# Editing a Nanobody Against the Cell Shape Protein CcmA

The target is CcmA, a cell shape determination protein from an Acidobacteriota bacterium. The binder is a nanobody, a single antibody domain that reaches its target mainly through three loops, CDR1, CDR2 and CDR3.

Target sequence, possibly one domain of the protein: MLRQASDNTVVPAQFAAGVASDTDLPQTENVTSLGQTITIKGDLHAGENVIVNGRIEGTVDLPNHGVAVGANGKVDGGIVAKAVTILGSVTGVVTAEERIELRSTSHVEGRLVSTRVAMHDGAHFRGPIDTSRTDTDSRVGPHPARRNDPNSA

Starting nanobody sequence: QVQLQESGGGLVQAGGSLRLSCAASGRTFSLQAIGWFRQAPGKEREFVTAIILVFGSTNYADSVKGRFTISRDNAKNTAYLQMNSLKPEDTAVYYCAGQTELQDLRGGNYDYWGQGTQVTVSS

Predicted complex (target, then binder):
Amino acid sequence: MLRQASDNTVVPAQFAAGVASDTDLPQTENVTSLGQTITIKGDLHAGENVIVNGRIEGTVDLPNHGVAVGANGKVDGGIVAKAVTILGSVTGVVTAEERIELRSTSHVEGRLVSTRVAMHDGAHFRGPIDTSRTDTDSRVGPHPARRNDPNSA
Amino acid sequence: QVQLQESGGGLVQAGGSLRLSCAASGRTFSLQAIGWFRQAPGKEREFVTAIILVFGSTNYADSVKGRFTISRDNAKNTAYLQMNSLKPEDTAVYYCAGQTELQDLRGGNYDYWGQGTQVTVSS
């Protein structure tokens, strides 16, 4: 959930009114880090950003937040998040509302579903990519892009 | 495996501003956080601020909130510390530090450290 300022009210406290801002607002976000020695067998649900450095056998479900799979992290199952950044290994279906980013050390096998997919130089991916998904009812077939997406170094 | 290099320190009058840079090289993809620490003569090193690189999430020591801003440019592998409204008590050697696996950001358990850059604030 992004914070918004409510500028047009004389509320007891001045808040960001439902608009994401990285300027003057206090930005101490909770981030949970799952260490390398942790293995989860089952589903992870969270209302905060998560970094996975350990192993998850199951589904990671952060529909309003981001997940990063660290370089030593492994997810076998699936990921549903607002945004997904992968440096480690993922097998399964990765669904992100906003974007999926495969970094240079990533190894991903399965389906990627997002309006935006970026692959960095060195990323390893095998499987279909569906970039037609929206929050609305969109039924589109195979993906338009396959490889050599823009690199940023 | 990762090298960190600070720059941008110097002498500035109270109330002035400086921008420090922390350039990372080597296996930079392994970094999960960059922190800034400082040490004044005769004092223990203290936490200033940190950023979690993938999310951009920040954490600030109370003494610098509202005056200092940490940011990063992932494409340049560089973190920045913008220091405004500087006070003589901000005088210290400032160190950039990196964590490869996210831990307590405020603690000194960082895997990589720069050499430090001197900031001197005169009254």

All structures and outcomes here are computed: each effect is a structure prediction model's score for the interface, and no experiment has confirmed any of them. Residues are numbered sequentially along each chain.

## 1. I52R

The first candidate changes one residue in the binder's CDR2. In the starting design, I52 rests against V31 of the target, a contact between two nonpolar side chains. The edit puts a long, positively charged arginine there.

When I52R is modeled, the predicted complex with the target is strongly destabilized. The model finds no reliable placement for R52, so no new contacts can be read. A likely reason is that a charged side chain is a poor partner for nonpolar V31. The starting design remains the best design so far.

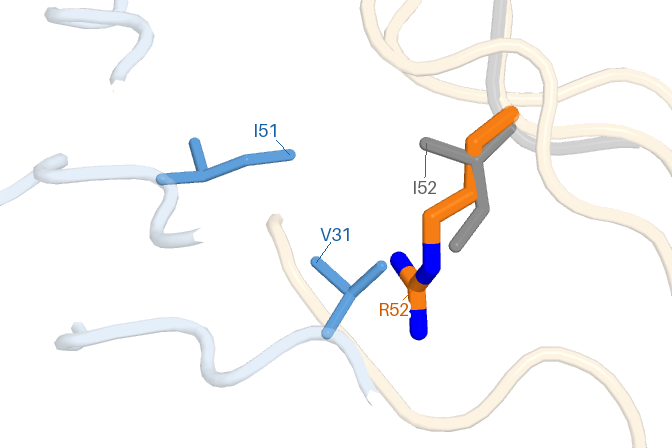
Close-up of I52R laid onto the earlier design's pose, with the old side chain in gray, the new one in orange and target residues V31 and I51 in blue. These views use one predicted model apiece and draw its polar contacts as dashes; the description keeps to bonds found in a majority of the models.

## 2. I52M + N59E

This candidate returns to I52, with its contact to target V31, and also edits N59, a CDR2 residue that only grazes target T28. Methionine keeps position 52 nonpolar but makes it more flexible; glutamate brings a negative charge to position 59.

Under I52M + N59E, the predicted affinity of this binder moves far downward. Neither new side chain has a trustworthy position. Methionine is nonpolar too, so polarity at position 52 cannot be the whole explanation, and the pair does not show which edit does the harm. The best design so far is unchanged.

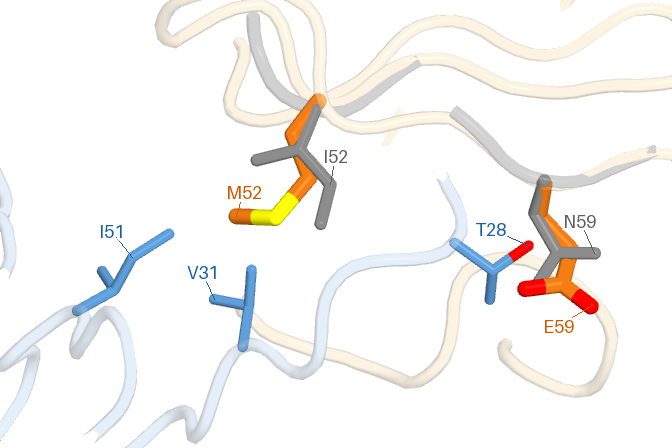
Close-up of I52M + N59E laid onto the earlier design's pose, with target residues T28, V31 and I51.

## 3. Q32Y + T58E

Q32, in the binder's CDR1, hydrogen-bonds to target N53. T58, in CDR2, hydrogen-bonds to the backbone of target Q27. The candidate places a tyrosine at 32 and a glutamate at 58.

For Q32Y + T58E, predicted binding to the target is much lower, and the modeled interface is too uncertain to supply new contacts. Both replacements are larger than the originals, and glutamate adds a charge, so either may disturb a polar contact that already works. The candidate is set aside.

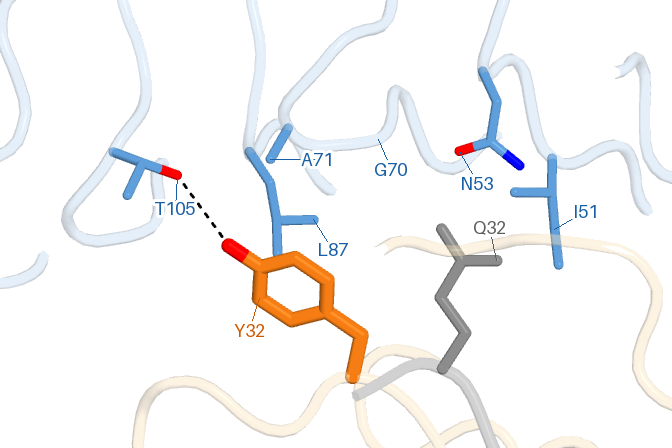
Close-up of Q32Y, with target residues I51, N53, G70, A71, L87 and T105.

## 4. F29Y + S57R

F29, in CDR1, lies against target T105, while S57, in CDR2, hydrogen-bonds to target E29. Tyrosine adds a hydroxyl group to the ring at 29, and arginine offers E29 an opposite charge.

In the prediction, F29Y + S57R appears to compromise binding severely. The model does not settle on a dependable pose, so the expected attraction between R57 and E29 cannot be confirmed. The contacts do not explain the result; they show only that matching charges on paper is no guarantee. The best design so far stays in place.

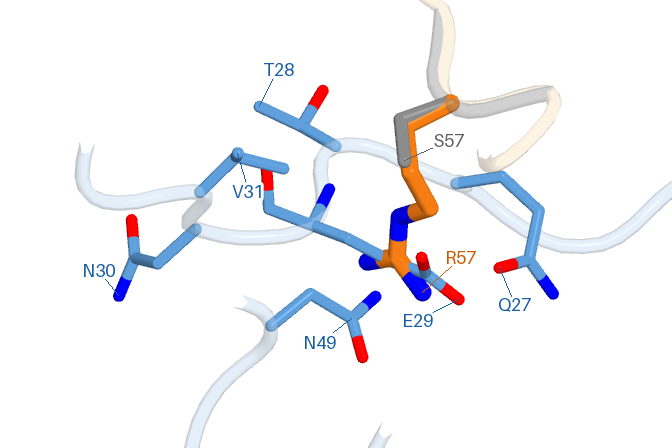
Close-up of S57R laid onto the earlier design's pose, with target residues Q27, T28, E29, N30, V31 and N49.

## 5. F55L + T58L

F55, in CDR2, has the broadest contact in the starting interface, covering target V31, N49, V50, I51, G66 and V67. T58 again contributes its hydrogen bond to the backbone of Q27. Both residues become leucine.

Applied to the best design so far, F55L + T58L strongly disfavors binding in the model, and neither leucine can be placed with confidence. Leucine is nonpolar but lacks phenylalanine's flat ring, and at 58 it cannot replace the threonine's hydrogen bond. Either loss could contribute. The edits are not kept.

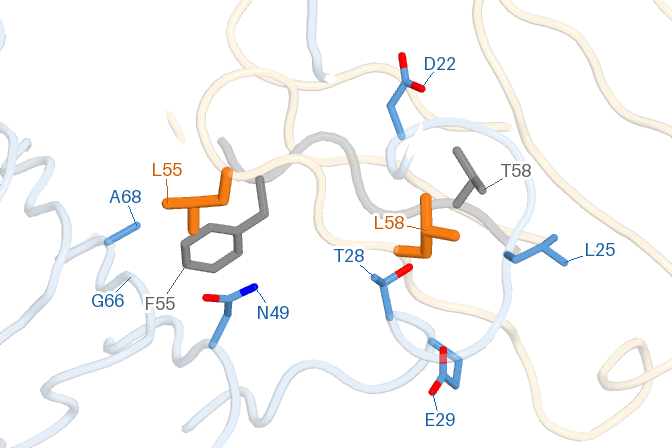
Close-up of F55L + T58L, with target residues D22, L25, T28, E29, N49, G66 and A68.

## 6. Q32F

Here Q32 is edited alone. Its hydrogen bond to target N53 is again at stake, because phenylalanine has an aromatic ring but no polar group.

In the Q32F variant, the binder's hold on the target is predicted to be far weaker, with no dependable contacts for F32. The likely reason is that phenylalanine's side chain cannot hydrogen-bond to polar N53. With only one edit, the effect belongs to position 32. The starting design is still the best.

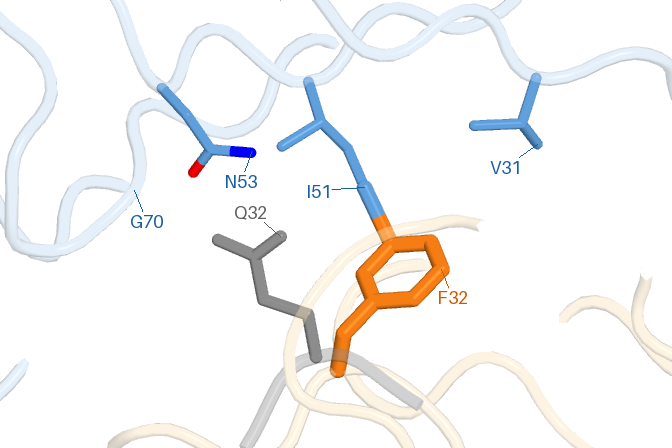
Close-up of Q32F, with target residues V31, I51, N53 and G70.

## 7. I52Y + F55W

Two neighboring CDR2 contacts change together: I52, against target V31, becomes tyrosine, and F55, with its wide contact from V31 to V67, becomes tryptophan.

When I52Y + F55W is modeled, the predicted complex is heavily destabilized, and the positions of both new rings are unreliable. Each replacement is bulkier than the residue it displaces, so crowding is a reasonable inference, though the pair cannot say at which position. Neither edit is carried forward.

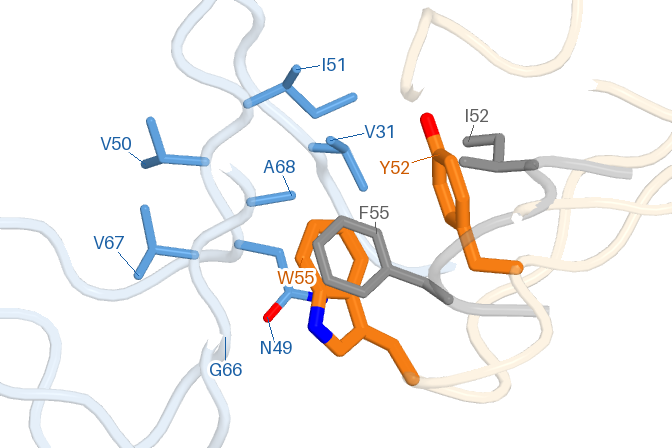
Close-up of I52Y + F55W, with target residues V31, N49, V50, I51, G66, V67 and A68.

## 8. Q32S + S57N

This candidate stays with uncharged polar residues. Q32, bonded to target N53, becomes the shorter serine; S57, bonded to target E29, becomes the larger asparagine.

Under Q32S + S57N, the affinity of this binder is predicted to fall a long way. No interface emerges that can be trusted. Polarity is preserved at both sites, so size may matter as well: serine may be too short to replace glutamine's contact. The best design so far does not change.

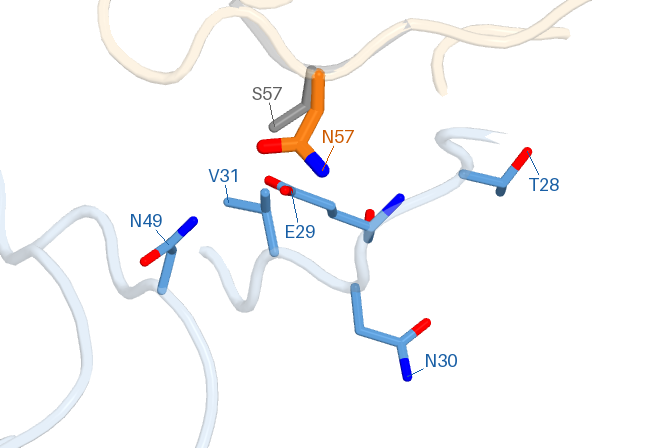
Close-up of S57N laid onto the earlier design's pose, with target residues T28, E29, N30, V31 and N49.

## 9. I52P + L102F

I52 touches target V31, and L102, in CDR3, sits against target S33 and I51. Proline stiffens the backbone at 52, while phenylalanine enlarges the side chain at 102.

For I52P + L102F, predicted binding to the target is much lower, and the model leaves the new contacts unresolved. Proline's rigidity or phenylalanine's bulk could be responsible, and nothing here separates them. Both edits are dropped.

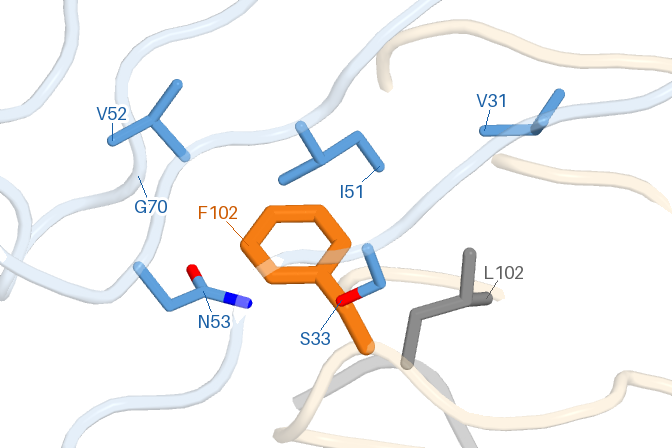
Close-up of L102F laid onto the earlier design's pose, with target residues V31, S33, I51, V52, N53 and G70.

## 10. V54F

V54, in CDR2, is a small nonpolar residue resting against target A68 and T85. The single edit swaps it for a much larger phenylalanine.

In the prediction, V54F appears to compromise binding badly, and F54 has no well-defined place. Both residues are nonpolar, so the likely problem is size: the ring may be too large for the space beside A68 and T85. The best design so far keeps V54.

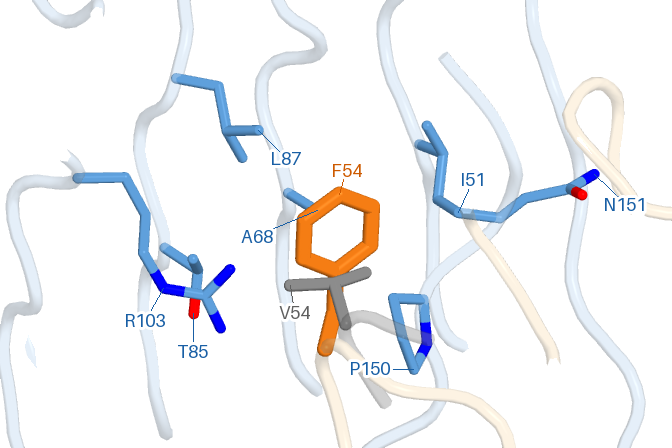
Close-up of V54F, with target residues I51, A68, T85, L87, R103, P150 and N151.

## 11. F55W + N59T

Tryptophan is tried again at F55, the residue with the wide contact on target V31, N49, V50, I51, G66 and V67. This time its partner is N59T, at the site that only grazes target T28.

Applied to the best design so far, F55W + N59T strongly disfavors binding in the model, which gives no firm contacts for either residue. Tryptophan's extra bulk is a plausible cause, but it has not been tested alone. The starting design holds its place.

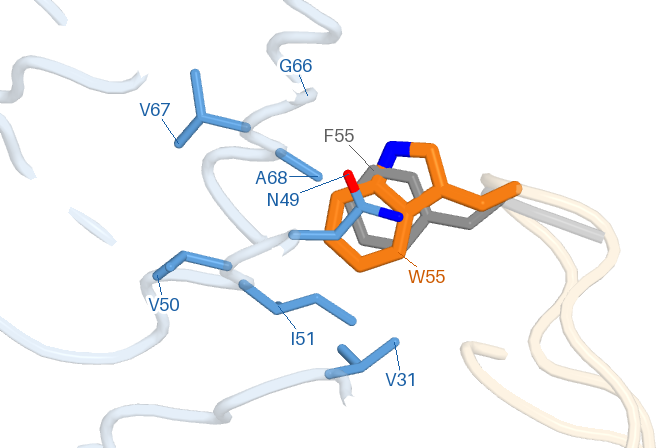
Close-up of F55W laid onto the earlier design's pose, with target residues V31, N49, V50, I51, G66, V67 and A68.

## 12. L53P

L53 lies in CDR2 between two contact residues, yet has no steady contact with the target itself. The edit replaces it with proline.

In the L53P variant, the binder's hold on the target is predicted to be stronger. P53 still makes no steady contact, but the pose shifts and the backbone of L102 gains a hydrogen bond to target S33. Proline restricts the backbone, which may favor a better loop shape, though the contacts do not prove it. L53P is carried forward, and this candidate becomes the best design so far.

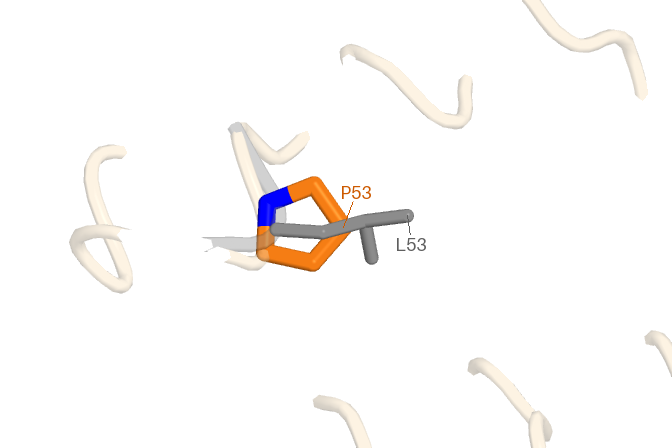
Close-up of L53P, with the old binder laid onto the new pose and no target residue close enough to be drawn.

## 13. F29I + L102Y

In the updated design, F29 lies against target L87 and T105. L102 contacts V31, S33 and I51, and its backbone bonds to S33. The candidate introduces isoleucine at 29 and tyrosine at 102.

When F29I + L102Y is modeled, the predicted complex is greatly destabilized, and the new interface cannot be read with confidence. Tyrosine is bulkier and more polar than leucine, which may suit the L102 site poorly, but the effect of F29I is not isolated. The L53P design remains the best.

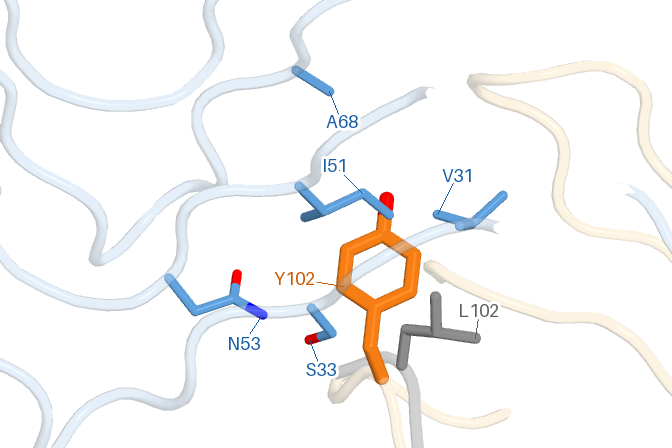
Close-up of L102Y laid onto the earlier design's pose, with target residues V31, S33, I51, N53 and A68.

## 14. S57L

In the best design so far, S57 touches target E29, V31 and N49 only lightly. The edit replaces this small polar residue with a larger, nonpolar leucine.

Under S57L, the predicted affinity of this binder moves downward, by a plain rather than a large margin. L57 now lies against E29, and F29 of the binder gains contact with target A71, but the shifted pose loses the hydrogen bond from L102's backbone to S33. Nonpolar leucine is probably a poor match for charged E29. S57 stays.

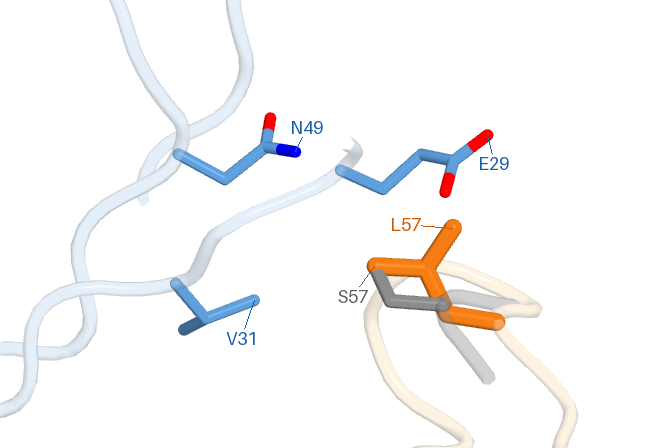
Close-up of S57L, with target residues E29, V31 and N49.

## 15. F29D + I52V

F29 rests on target L87 and T105, and I52 on target V31. The candidate exchanges the aromatic ring for a small, negatively charged aspartate, and trims isoleucine to valine.

For F29D + I52V, predicted binding to the target is higher. D29 lightly touches L87, R103 and S104, V52 lightly touches V31 and I51, and in the shifted pose E101 of the binder gains a hydrogen bond to target N72. Aspartate's charge may suit positively charged R103, but the two edits cannot be credited separately. Both are carried forward.

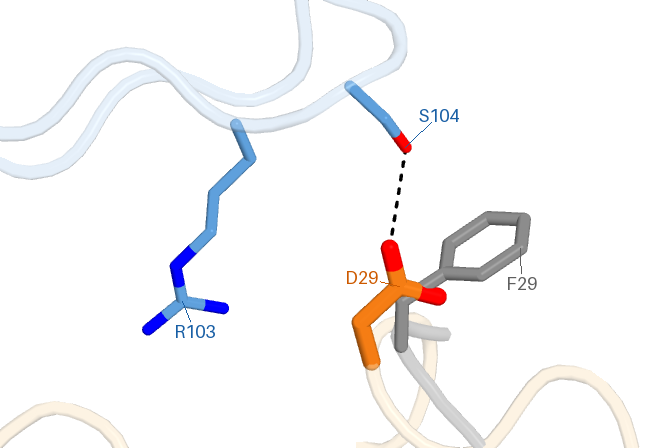
Close-up of F29D, with the old binder laid onto the new pose and target residues R103 and S104.

## The best design overall

The best design is the last candidate, which carries L53P, F29D and I52V. Its predicted binding is far better than that of the starting nanobody, and its modeled interface is confident.

Final nanobody sequence: QVQLQESGGGLVQAGGSLRLSCAASGRTDSLQAIGWFRQAPGKEREFVTAIVPVFGSTNYADSVKGRFTISRDNAKNTAYLQMNSLKPEDTAVYYCAGQTELQDLRGGNYDYWGQGTQVTVSS

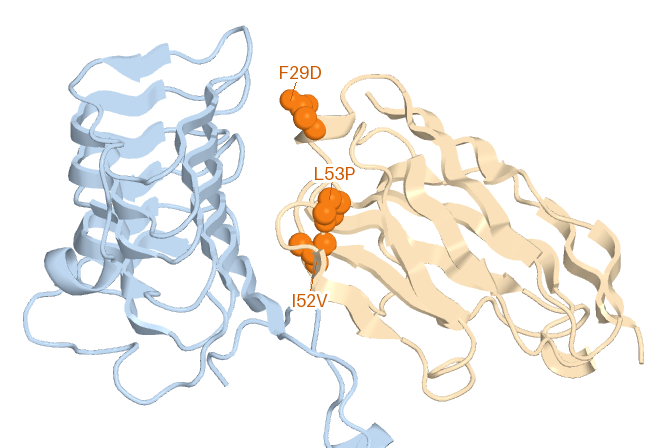
The whole final complex, with the target in pale blue, the binder in pale orange and the side chains that differ from the start as orange spheres.

## What this target wants from a binder

The predictions favor a nonpolar CDR2 center framed by polar contacts. F55 carries the widest contact, across target V31, N49, V50, I51, G66, V67 and A68. They favor keeping phenylalanine there; leucine and tryptophan fare badly, though only alongside other edits. Position 54 calls for a small nonpolar residue such as valine, since phenylalanine alone is heavily penalized. Position 52 accepts isoleucine or valine beside V31, while arginine alone is strongly disfavored.

At position 32, glutamine suits target N53. Phenylalanine alone does poorly, and tyrosine and serine do so in pairs. In CDR3, E101 bonds with target Q36 and N72, although no edit tests it. L102 serves V31, S33 and I51, and the larger aromatic residues tried there appear only in failing pairs.

Proline at 53 is favored despite making no steady contact, a reminder that a residue can matter without touching the target. Aspartate at 29 is promising near R103, but its benefit is not separated from that of I52V. At 57, serine is preferred to leucine. Positions 58 and 59 remain unresolved, because their edits were never tried alone.

The main things to avoid are charge against V31, excess bulk beside A68 and T85, and the loss of the polar contact to N53.